Student: The target is a GyrI-like domain-containing protein from Intrasporangiaceae: MAGIEYVVKSLPPVRLVQTTGRVAHLSELGPTIGPAFQRLTGGLARAGVHVGPESLAWYDGDADGTTWGVGYPTSLETVDVEGAEVGDLPACERALTVVHRGSMATIGDAWRGLGEAVAARGLTGYGPCREVYLETPMDDPEAWVTELQQPVS

The starting antibody Fv, numbered sequentially along each chain, is: VH: QVQLVQSGSELKKPGASVKVSCKASGYLSDDEAINWVRQAPGQGLEWMGWISTYKGKPTYAQGFTGRFVFSLDTSVSTAYLQISSLKAEDTAVYYCARSPDPLLFFSRVRLKNQVWGQGTTVTVSS VL: DIQMTQSPSTLSASVGDRVTITCRASQSIHNYLAWYQQKPGKAPKLLIYKASNLGSGVPSRFSGSGSGTEFTLTISSLQPDDFATYYCQQLKNLPFTFGQGTKLEIK

Predicted complex (target, then binder):
């Protein structure tokens, strides 16, 4: 694809203050994660827990569906906020990545394009993959910048 | 569980066309694929390719990039295989099989929920 | 394309026997391998996914093992319902190729 750049990166381990869940079908992700993320963010704010501007979601498939998490990078070891937990994402030596510029309504196209790019390179993806929200202007969803990160083997 | 029901057997002459249908008993999620698999008489299974339930994009194995067309009608949850300019060597049973979308790697582990249609016999004879 | 080679092509066995069918990939497929059972006139049925995991409703006498390029399907005590043709399929890289099949016949 002209103008789309796929970049190989290593991924660092990341500690998150997060909320997690499961869905049976990927079409449920947006409707499920959005409200969960808003509840997390509100709960953290009420508890005075400071979080940075970047956030991420992660996804990992299993035999029965998809496990997901969403949250903020943190140095905390624990958190005392209802519905929140501290968890870790493993480091990854090799991931194929792409930057998506646009609203979440087209994020599925970007994931499928990344999957095609992985397949074209003779590779296979594994989880957990990451969806890193780099820029999320509240009043302009078409200006969002999201990096998709797919560990590969 | 969603079932796949295929159209009935077809007897055709060389040069004709055939369209095999594969109907899901429920709606198809947009994170799946319908695979097509051929089995010639007395032979093994041959993967022909798949069609994504997301926007209906087909992928063909190399030997199936010509006369074989996959399509999808989501309004009736039905996938189709069309074979044009039929040859005697196209005589086979054709299966559809539902799987997770292979381009979404966080859904590939759902392979244990594979569902196969019953097969459609296409016989091409002069 | 990744080629999948099964052995043996035909296997004769008796009820109660332990049988082993092998599948070899032309390059590493890690654990992205499925096993299928097919009876005459019927669609294939998934037995094993990701090399070693039992499919839904599959009897525990079936098991799979292996990784990389060498894989086995084992039936610990053969039952009358198990006489069929067995296929492996790699699911690592497009195209998702099948092995040529192993026909398991009653002795």
């Amino acid at each position: 694809m002209a103008g789309i750049e796929y970049v190989v990166k290593s991924l660092p381990p990341v500690r998150l203050v997060q909320t997690t869940g499961r869905v049976a079908h990927l079409s449920e992700l947006g409707p499920t994660i959005g409200p969960a993320f808003q509840r997390l963010t509100g709960g953290l704010a009420r508890a005075g827990v400071h979080v940075g501007p970047e956030s991420l979601a992660w996804y990992d498939g299993d035999a029965d569906g998809t496990t997901w998490g969403v949250g903020y990078p943190t140095s905390l070891e624990t958190v005392d906020v209802e519905g929140a937990e501290v968890g870790d994402l493993p480091a990854c030596e090799r991931a194929l990545t792409v930057v998506h510029r646009g609203s979440m309504a087209t994020i599925g196209d970007a994931w499928r394009g990344l999957g095609e790019a992985v397949a074209a390179r003779g590779l296979t993806g594994y989880g957990p993959c990451r969806e890193v929200y780099l820029e999320t202007p509240m009043d302009d969803p078409e200006a969002w910048v999201t990096e998709l990160q797919q560990p590969v083997s | 569980q969603v079932q796949l029901v295929q159209s009935g057997s077809e007897l055709k002459k060389p040069g004709a066309s055939v369209k095999v249908s594969c109907k899901a008993s429920g709606y198809l999620s947009d994170d799946e694929a319908i695979n097509w698999v051929r089995q010639a008489p007395g032979q093994g299974l041959e993967w022909m390719g798949w069609i994504s339930t997301y926007k209906g994009k087909p992928t063909y194995a190399q030997g199936f990039t010509g006369r074989f067309v996959f399509s999808l009608d989501t309004s009736v949850s039905t996938a189709y295989l069309q074979i044009s300019s039929l040859k005697a060597e196209d005589t086979a049973v054709y299966y559809c099989a539902r799987s997770p979308d292979p381009l979404l790697f966080f859904s590939r582990v759902r392979l244990k929920n594979q569902v196969w249609g019953q097969g459609t016999t296409v016989t091409v004879s002069s | 394309d990744i080629q999948m080679t099964q052995s043996p092509s035909t296997l004769s066995a008796s009820v109660g026997d332990r049988v082993t069918i092998t599948c070899r990939a032309s390059q590493s497929i890690h654990n992205y391998l499925a096993w299928y059972q097919q009876k005459p006139g019927k669609a294939p049925k998934l037995l094993i996914y990701k090399a070693s995991n039992l499919g839904s409703g599959v009897p525990s006498r079936f098991s799979g093992s292996g990784s990389g390029t060498e894989f086995t399907l084992t039936i610990s005590s053969l039952q009358p319902d198990d006489f069929a043709t067995y296929y492996c399929q790699q699911l690592k890289n497009l195209p998702f190729t099948f092995g040529q099949g192993t026909k398991l016949e009653i002795k």

All structures and binding changes here are computed predictions, not laboratory measurements.

Does heavy V109N favour or disfavour binding to the target?

Tutor: It is predicted to favour binding. In CDR-H3, heavy V109 rests against target G61 and D62. With asparagine there, the backbone hydrogen-bonds to that of target D62, and the side chain bonds to the backbone of target A63. A polar amide seems to suit this exposed backbone, even though the salt bridge from heavy D101 to target R112 is lost. This candidate becomes the reference, on which the next is built and judged.

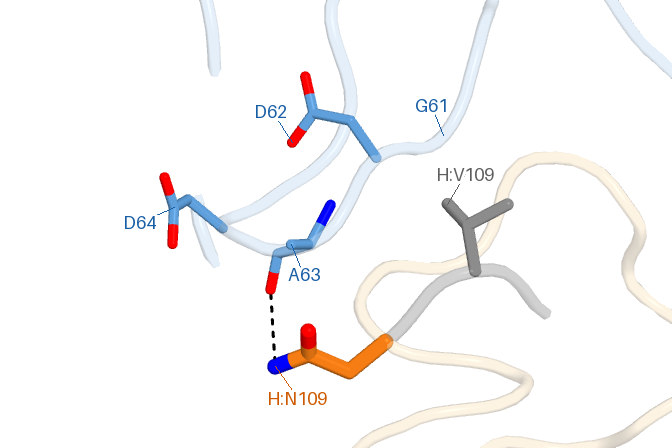
Heavy V109N beside target G61, D62, A63 and D64, with the old side chain gray, the new one orange and target residues blue. Dashes in these pictures mark polar contacts in a single prediction; the description keeps to bonds found in a majority of the models.

Student: Should I expect heavy L103E to boost binding?

Tutor: No, expect a steep decline. Heavy L103, in CDR-H3, lies against G115 and E116 on a target helix. The glutamate candidate cannot be placed reliably, so its contacts are unknown. Plausibly, a negative charge is costly to bury, especially beside target E116.

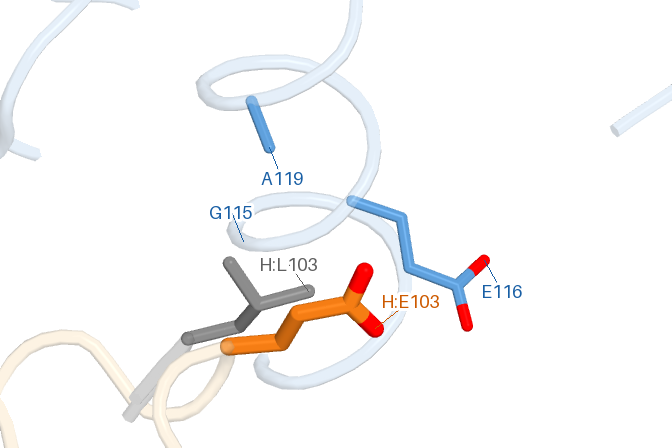
Heavy L103E with target G115, E116 and A119.

Student: What's the likely effect of light Y32L?

Tutor: Likely no real change in predicted binding. Tyrosine and leucine at this CDR-L1 position both touch target T124, so the aromatic ring appears dispensable. Contacts elsewhere come and go, and the reference keeps its tyrosine.

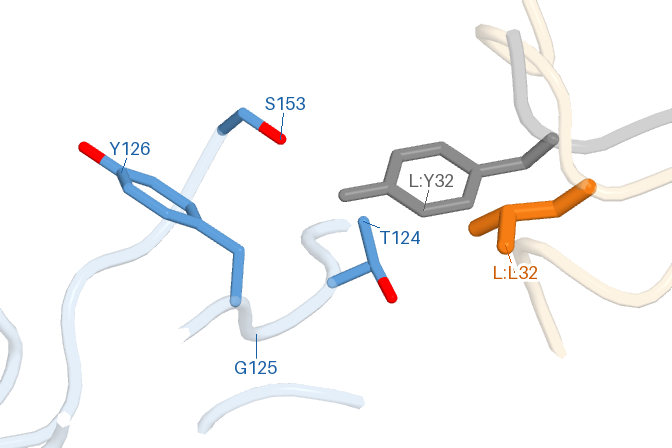
Light Y32L with target T124, G125, Y126 and S153.

Student: Predict the consequence of heavy R108F for target engagement.

Tutor: The prediction is much weaker engagement. Heavy R108, in CDR-H3, hydrogen-bonds to the backbone of target A24 and lies along target D64 and G65. Phenylalanine finds no lasting contact, and heavy N109 loses its bond to target A63. The position may need a flexible hydrogen-bond donor, which a phenyl ring cannot supply.

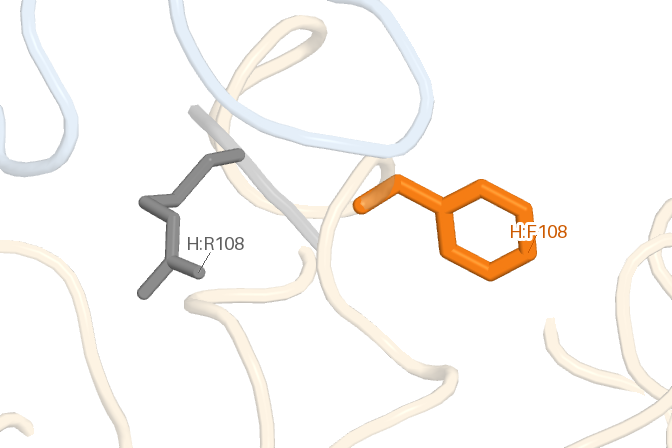
Heavy R108F, with the old binder laid onto the new pose and no target residue near enough to draw.

Student: Comment on whether heavy F106V favours or disfavours binding.

Tutor: It strongly disfavours binding in the prediction. Heavy F106, in CDR-H3, nestles among target L26, Y59, D60, T66, W111 and C129. Valine reaches only target L26, G61 and T66. The pose shifts, and the salt bridge from heavy K57 to target E116 breaks. Valine is probably too small to fill this partly aromatic pocket.

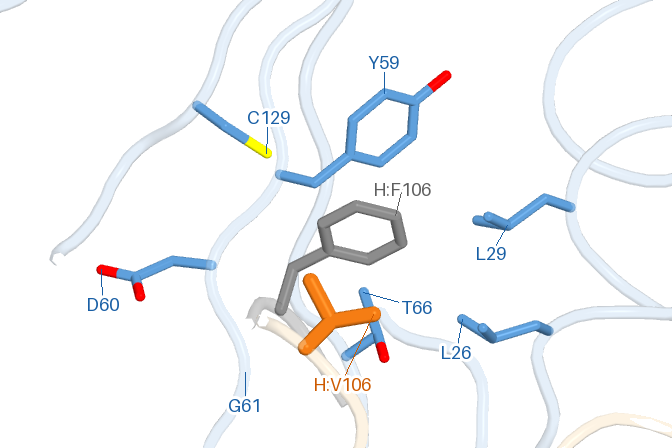
Heavy F106V with target L26, Y59, D60, G61, T66 and C129.

Student: Should I expect heavy F105L/S107E to boost binding?

Tutor: No, expect a large decline. In CDR-H3, heavy F105 sits against target G115, V118, T124, G125 and Q150, while heavy S107 only grazes target L26, G61, D62 and T66. No trustworthy pose emerges for the candidate. Losing the ring could hurt, as could putting a negative charge near target L26 and D62, but the two effects cannot be separated here.

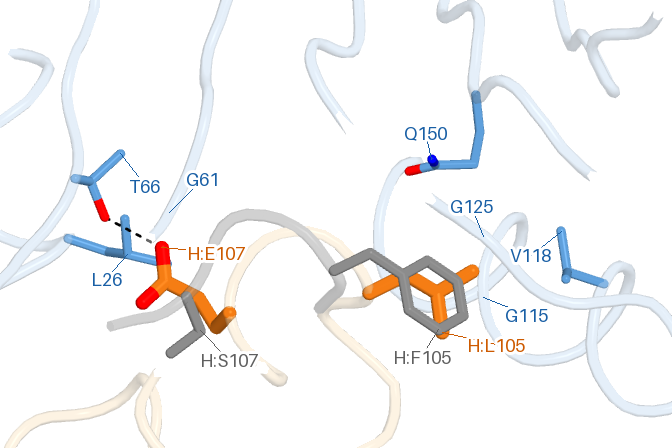
Heavy F105L/S107E with target L26, G61, T66, G115, V118, G125 and Q150.

Student: What's the likely effect of heavy F105N?

Tutor: Likely a large loss in predicted binding. Of the ring's partners, asparagine keeps only target Q150, and heavy F106 loses its backbone hydrogen bond to target T66. Target G115 and G125 have no side chains, which presumably leaves room that a broad ring covers and a small polar group cannot.

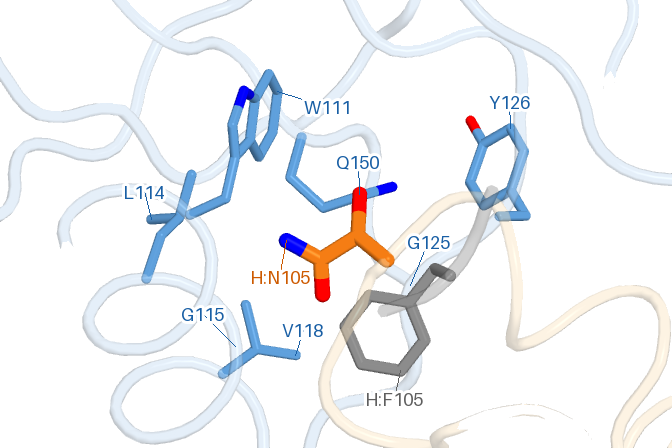
Heavy F105N with target W111, G115, V118, G125 and Q150.

Student: What do you predict for target engagement with heavy K57T?

Tutor: Weaker engagement is expected. Heavy K57, in CDR-H2, touches target E116 and forms a salt bridge with it. Threonine, short and uncharged, makes no consistent contact, and heavy R108 also lets go of target A24. The missing charge pair is the simplest explanation.

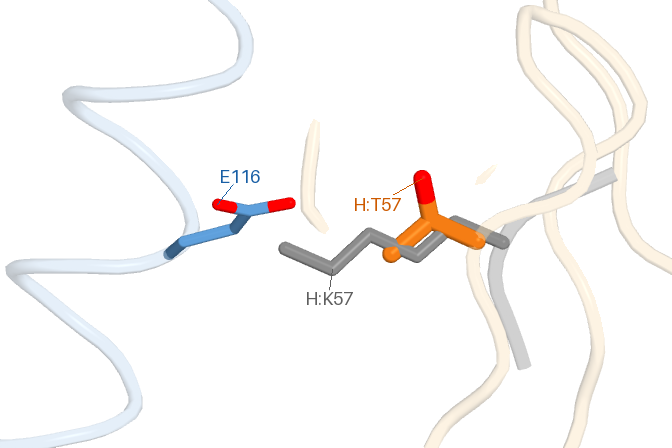
Heavy K57T with target E116.

Student: Does heavy L103S favour or disfavour binding?

Tutor: It is predicted to disfavour binding greatly. Where leucine presses on target G115 and E116, serine merely brushes the helix, and heavy N109 loses its backbone pairing with target D62. Serine is uncharged, so repulsion alone cannot explain both replacements here. Leucine's nonpolar bulk is probably what matters.

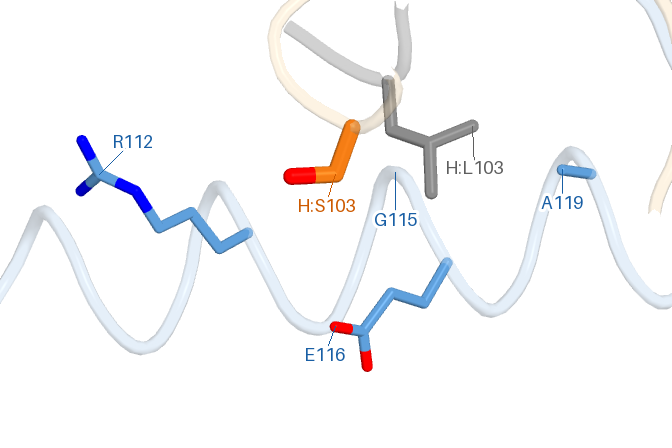
Heavy L103S with target R112, G115, E116 and A119.

Student: Should I expect a boost from heavy S107L?

Tutor: Yes, a boost is predicted. Serine hardly reaches the target, whereas leucine settles against target L26, a natural hydrophobic partner. Heavy S29 also gains contact with target H25, and heavy Y54 with target G108, although heavy L104 leaves target L26. The gain may reflect both the leucine pairing and these adjustments. This candidate becomes the reference, carrying heavy S107L/V109N.

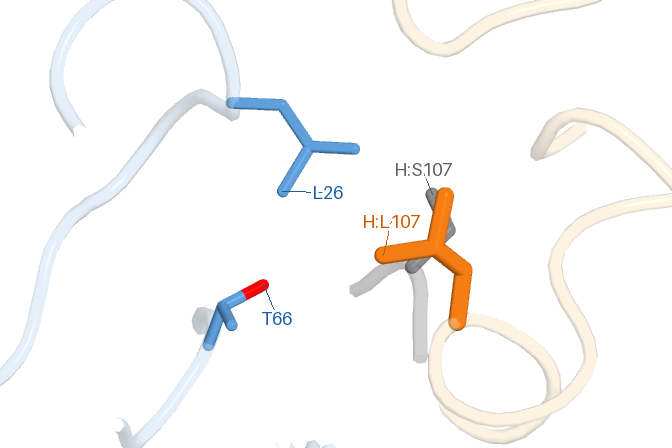
Heavy S107L with target L26 and T66.

Student: What's the likely effect of heavy Y54V/F105G?

Tutor: Likely a severe loss in modelled binding. Heavy Y54, in CDR-H2, lies against target G108, D109 and R112 and hydrogen-bonds to D109. Heavy F105 covers target G115, V118, G125 and Q150. With both rings gone, the pose is too uncertain to read. The earlier heavy F105N result makes the glycine a suspect, but the valine's share is unknown.

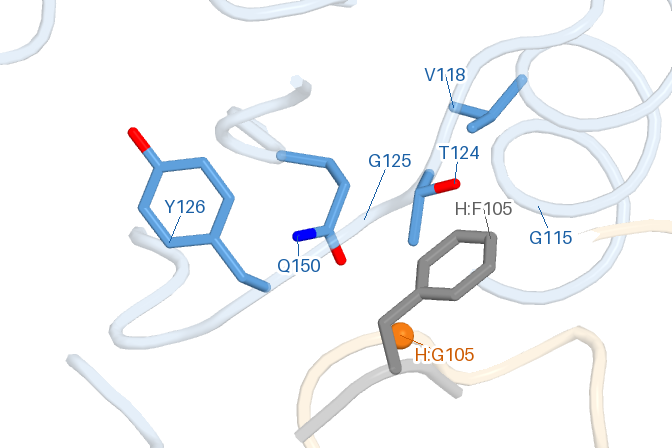
Heavy F105G with target G115, V118, T124, G125, Y126 and Q150.

Student: Predict the consequence of heavy S99G/light F96W for target engagement.

Tutor: Probably stronger engagement, by the prediction. Neither heavy position 99, in CDR-H3, nor light position 96, in CDR-L3, holds a contact with the target before or after, so the contacts do not explain the gain. An indirect effect on loop shape is possible, and neither replacement can take the credit alone. Both join the reference.

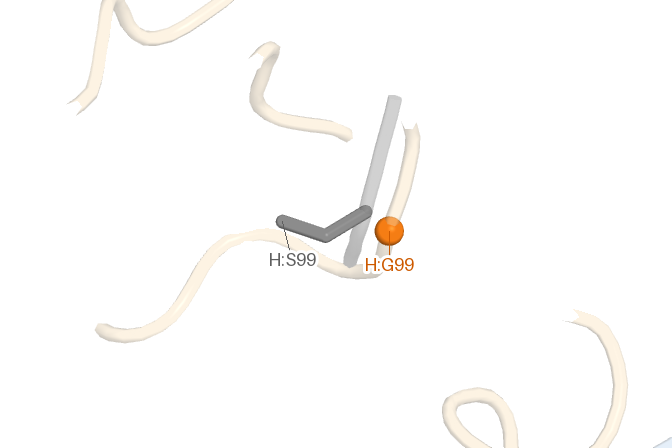
Heavy S99G, with no target residue near enough to draw.

Student: Comment on whether heavy D31W favours or disfavours binding.

Tutor: It sharply disfavours predicted binding. Heavy D31, in CDR-H1, touches target L26 and hydrogen-bonds to its backbone. The tryptophan candidate has no dependable pose to inspect. An indole cannot accept a hydrogen bond as aspartate does, and it may also be too bulky here.

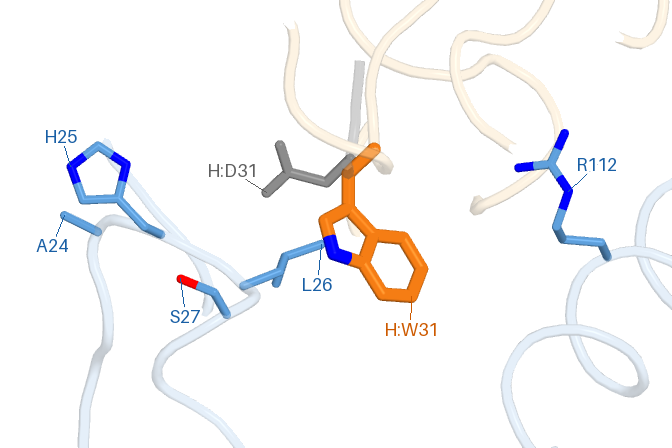
Heavy D31W with target A24, H25, L26, S27 and R112.

Student: Should I expect heavy L107T to boost binding?

Tutor: No, expect a large decline. Threonine still touches target L26, as leucine does, so the local partner alone does not explain it. Among the changes elsewhere, heavy Y54 and R108 lose hydrogen bonds to the backbones of target D109 and G125, respectively. Since serine also trails leucine, a larger nonpolar side chain probably covers target L26 better.

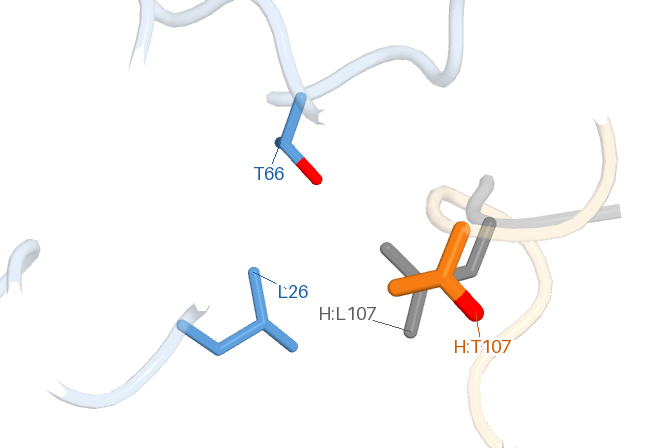
Heavy L107T with target L26 and T66.

Student: Which design comes out best overall?

Tutor: The one carrying heavy S99G/S107L/V109N and light F96W. It is predicted to bind far better than the start, with a confidently modelled interface. Its sequence is: VH: QVQLVQSGSELKKPGASVKVSCKASGYLSDDEAINWVRQAPGQGLEWMGWISTYKGKPTYAQGFTGRFVFSLDTSVSTAYLQISSLKAEDTAVYYCARGPDPLLFFLRNRLKNQVWGQGTTVTVSS VL: DIQMTQSPSTLSASVGDRVTITCRASQSIHNYLAWYQQKPGKAPKLLIYKASNLGSGVPSRFSGSGSGTEFTLTISSLQPDDFATYYCQQLKNLPWTFGQGTKLEIK

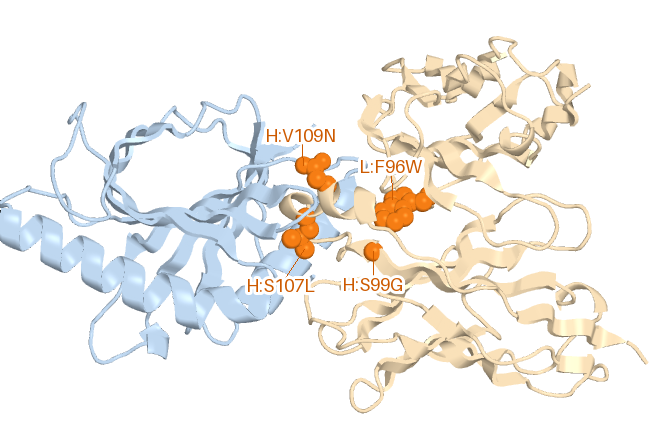
The whole final complex, with the target pale blue, the binder pale orange and side chains that differ from the start as orange spheres.

Student: What does this target want from a binder?

Tutor: The predictions favour a hydrophobic core in CDR-H3. That means leucine at heavy 103 against the target helix, phenylalanine at heavy 105 over target G115, V118 and G125, phenylalanine at heavy 106 beside target Y59 and C129, and leucine at heavy 107 on target L26.

Around that core they favour polar partners: aspartate at heavy 31 for the backbone of target L26, lysine at heavy 57 for target E116, and asparagine at heavy 109 for the target backbone from G61 to A63. Arginine is preferred to phenylalanine at heavy 108, though its modelled partners vary, ending as target T124 and G125. Heavy G99 and light W96 are favoured as a pair, and light 32 accepts tyrosine or leucine.

The predictions argue against shrinking the core side chains, making them polar or charged, removing the lysine that pairs with target E116, or trading the hydrogen-bonding residues at heavy 31 and 108 for bulky aromatics.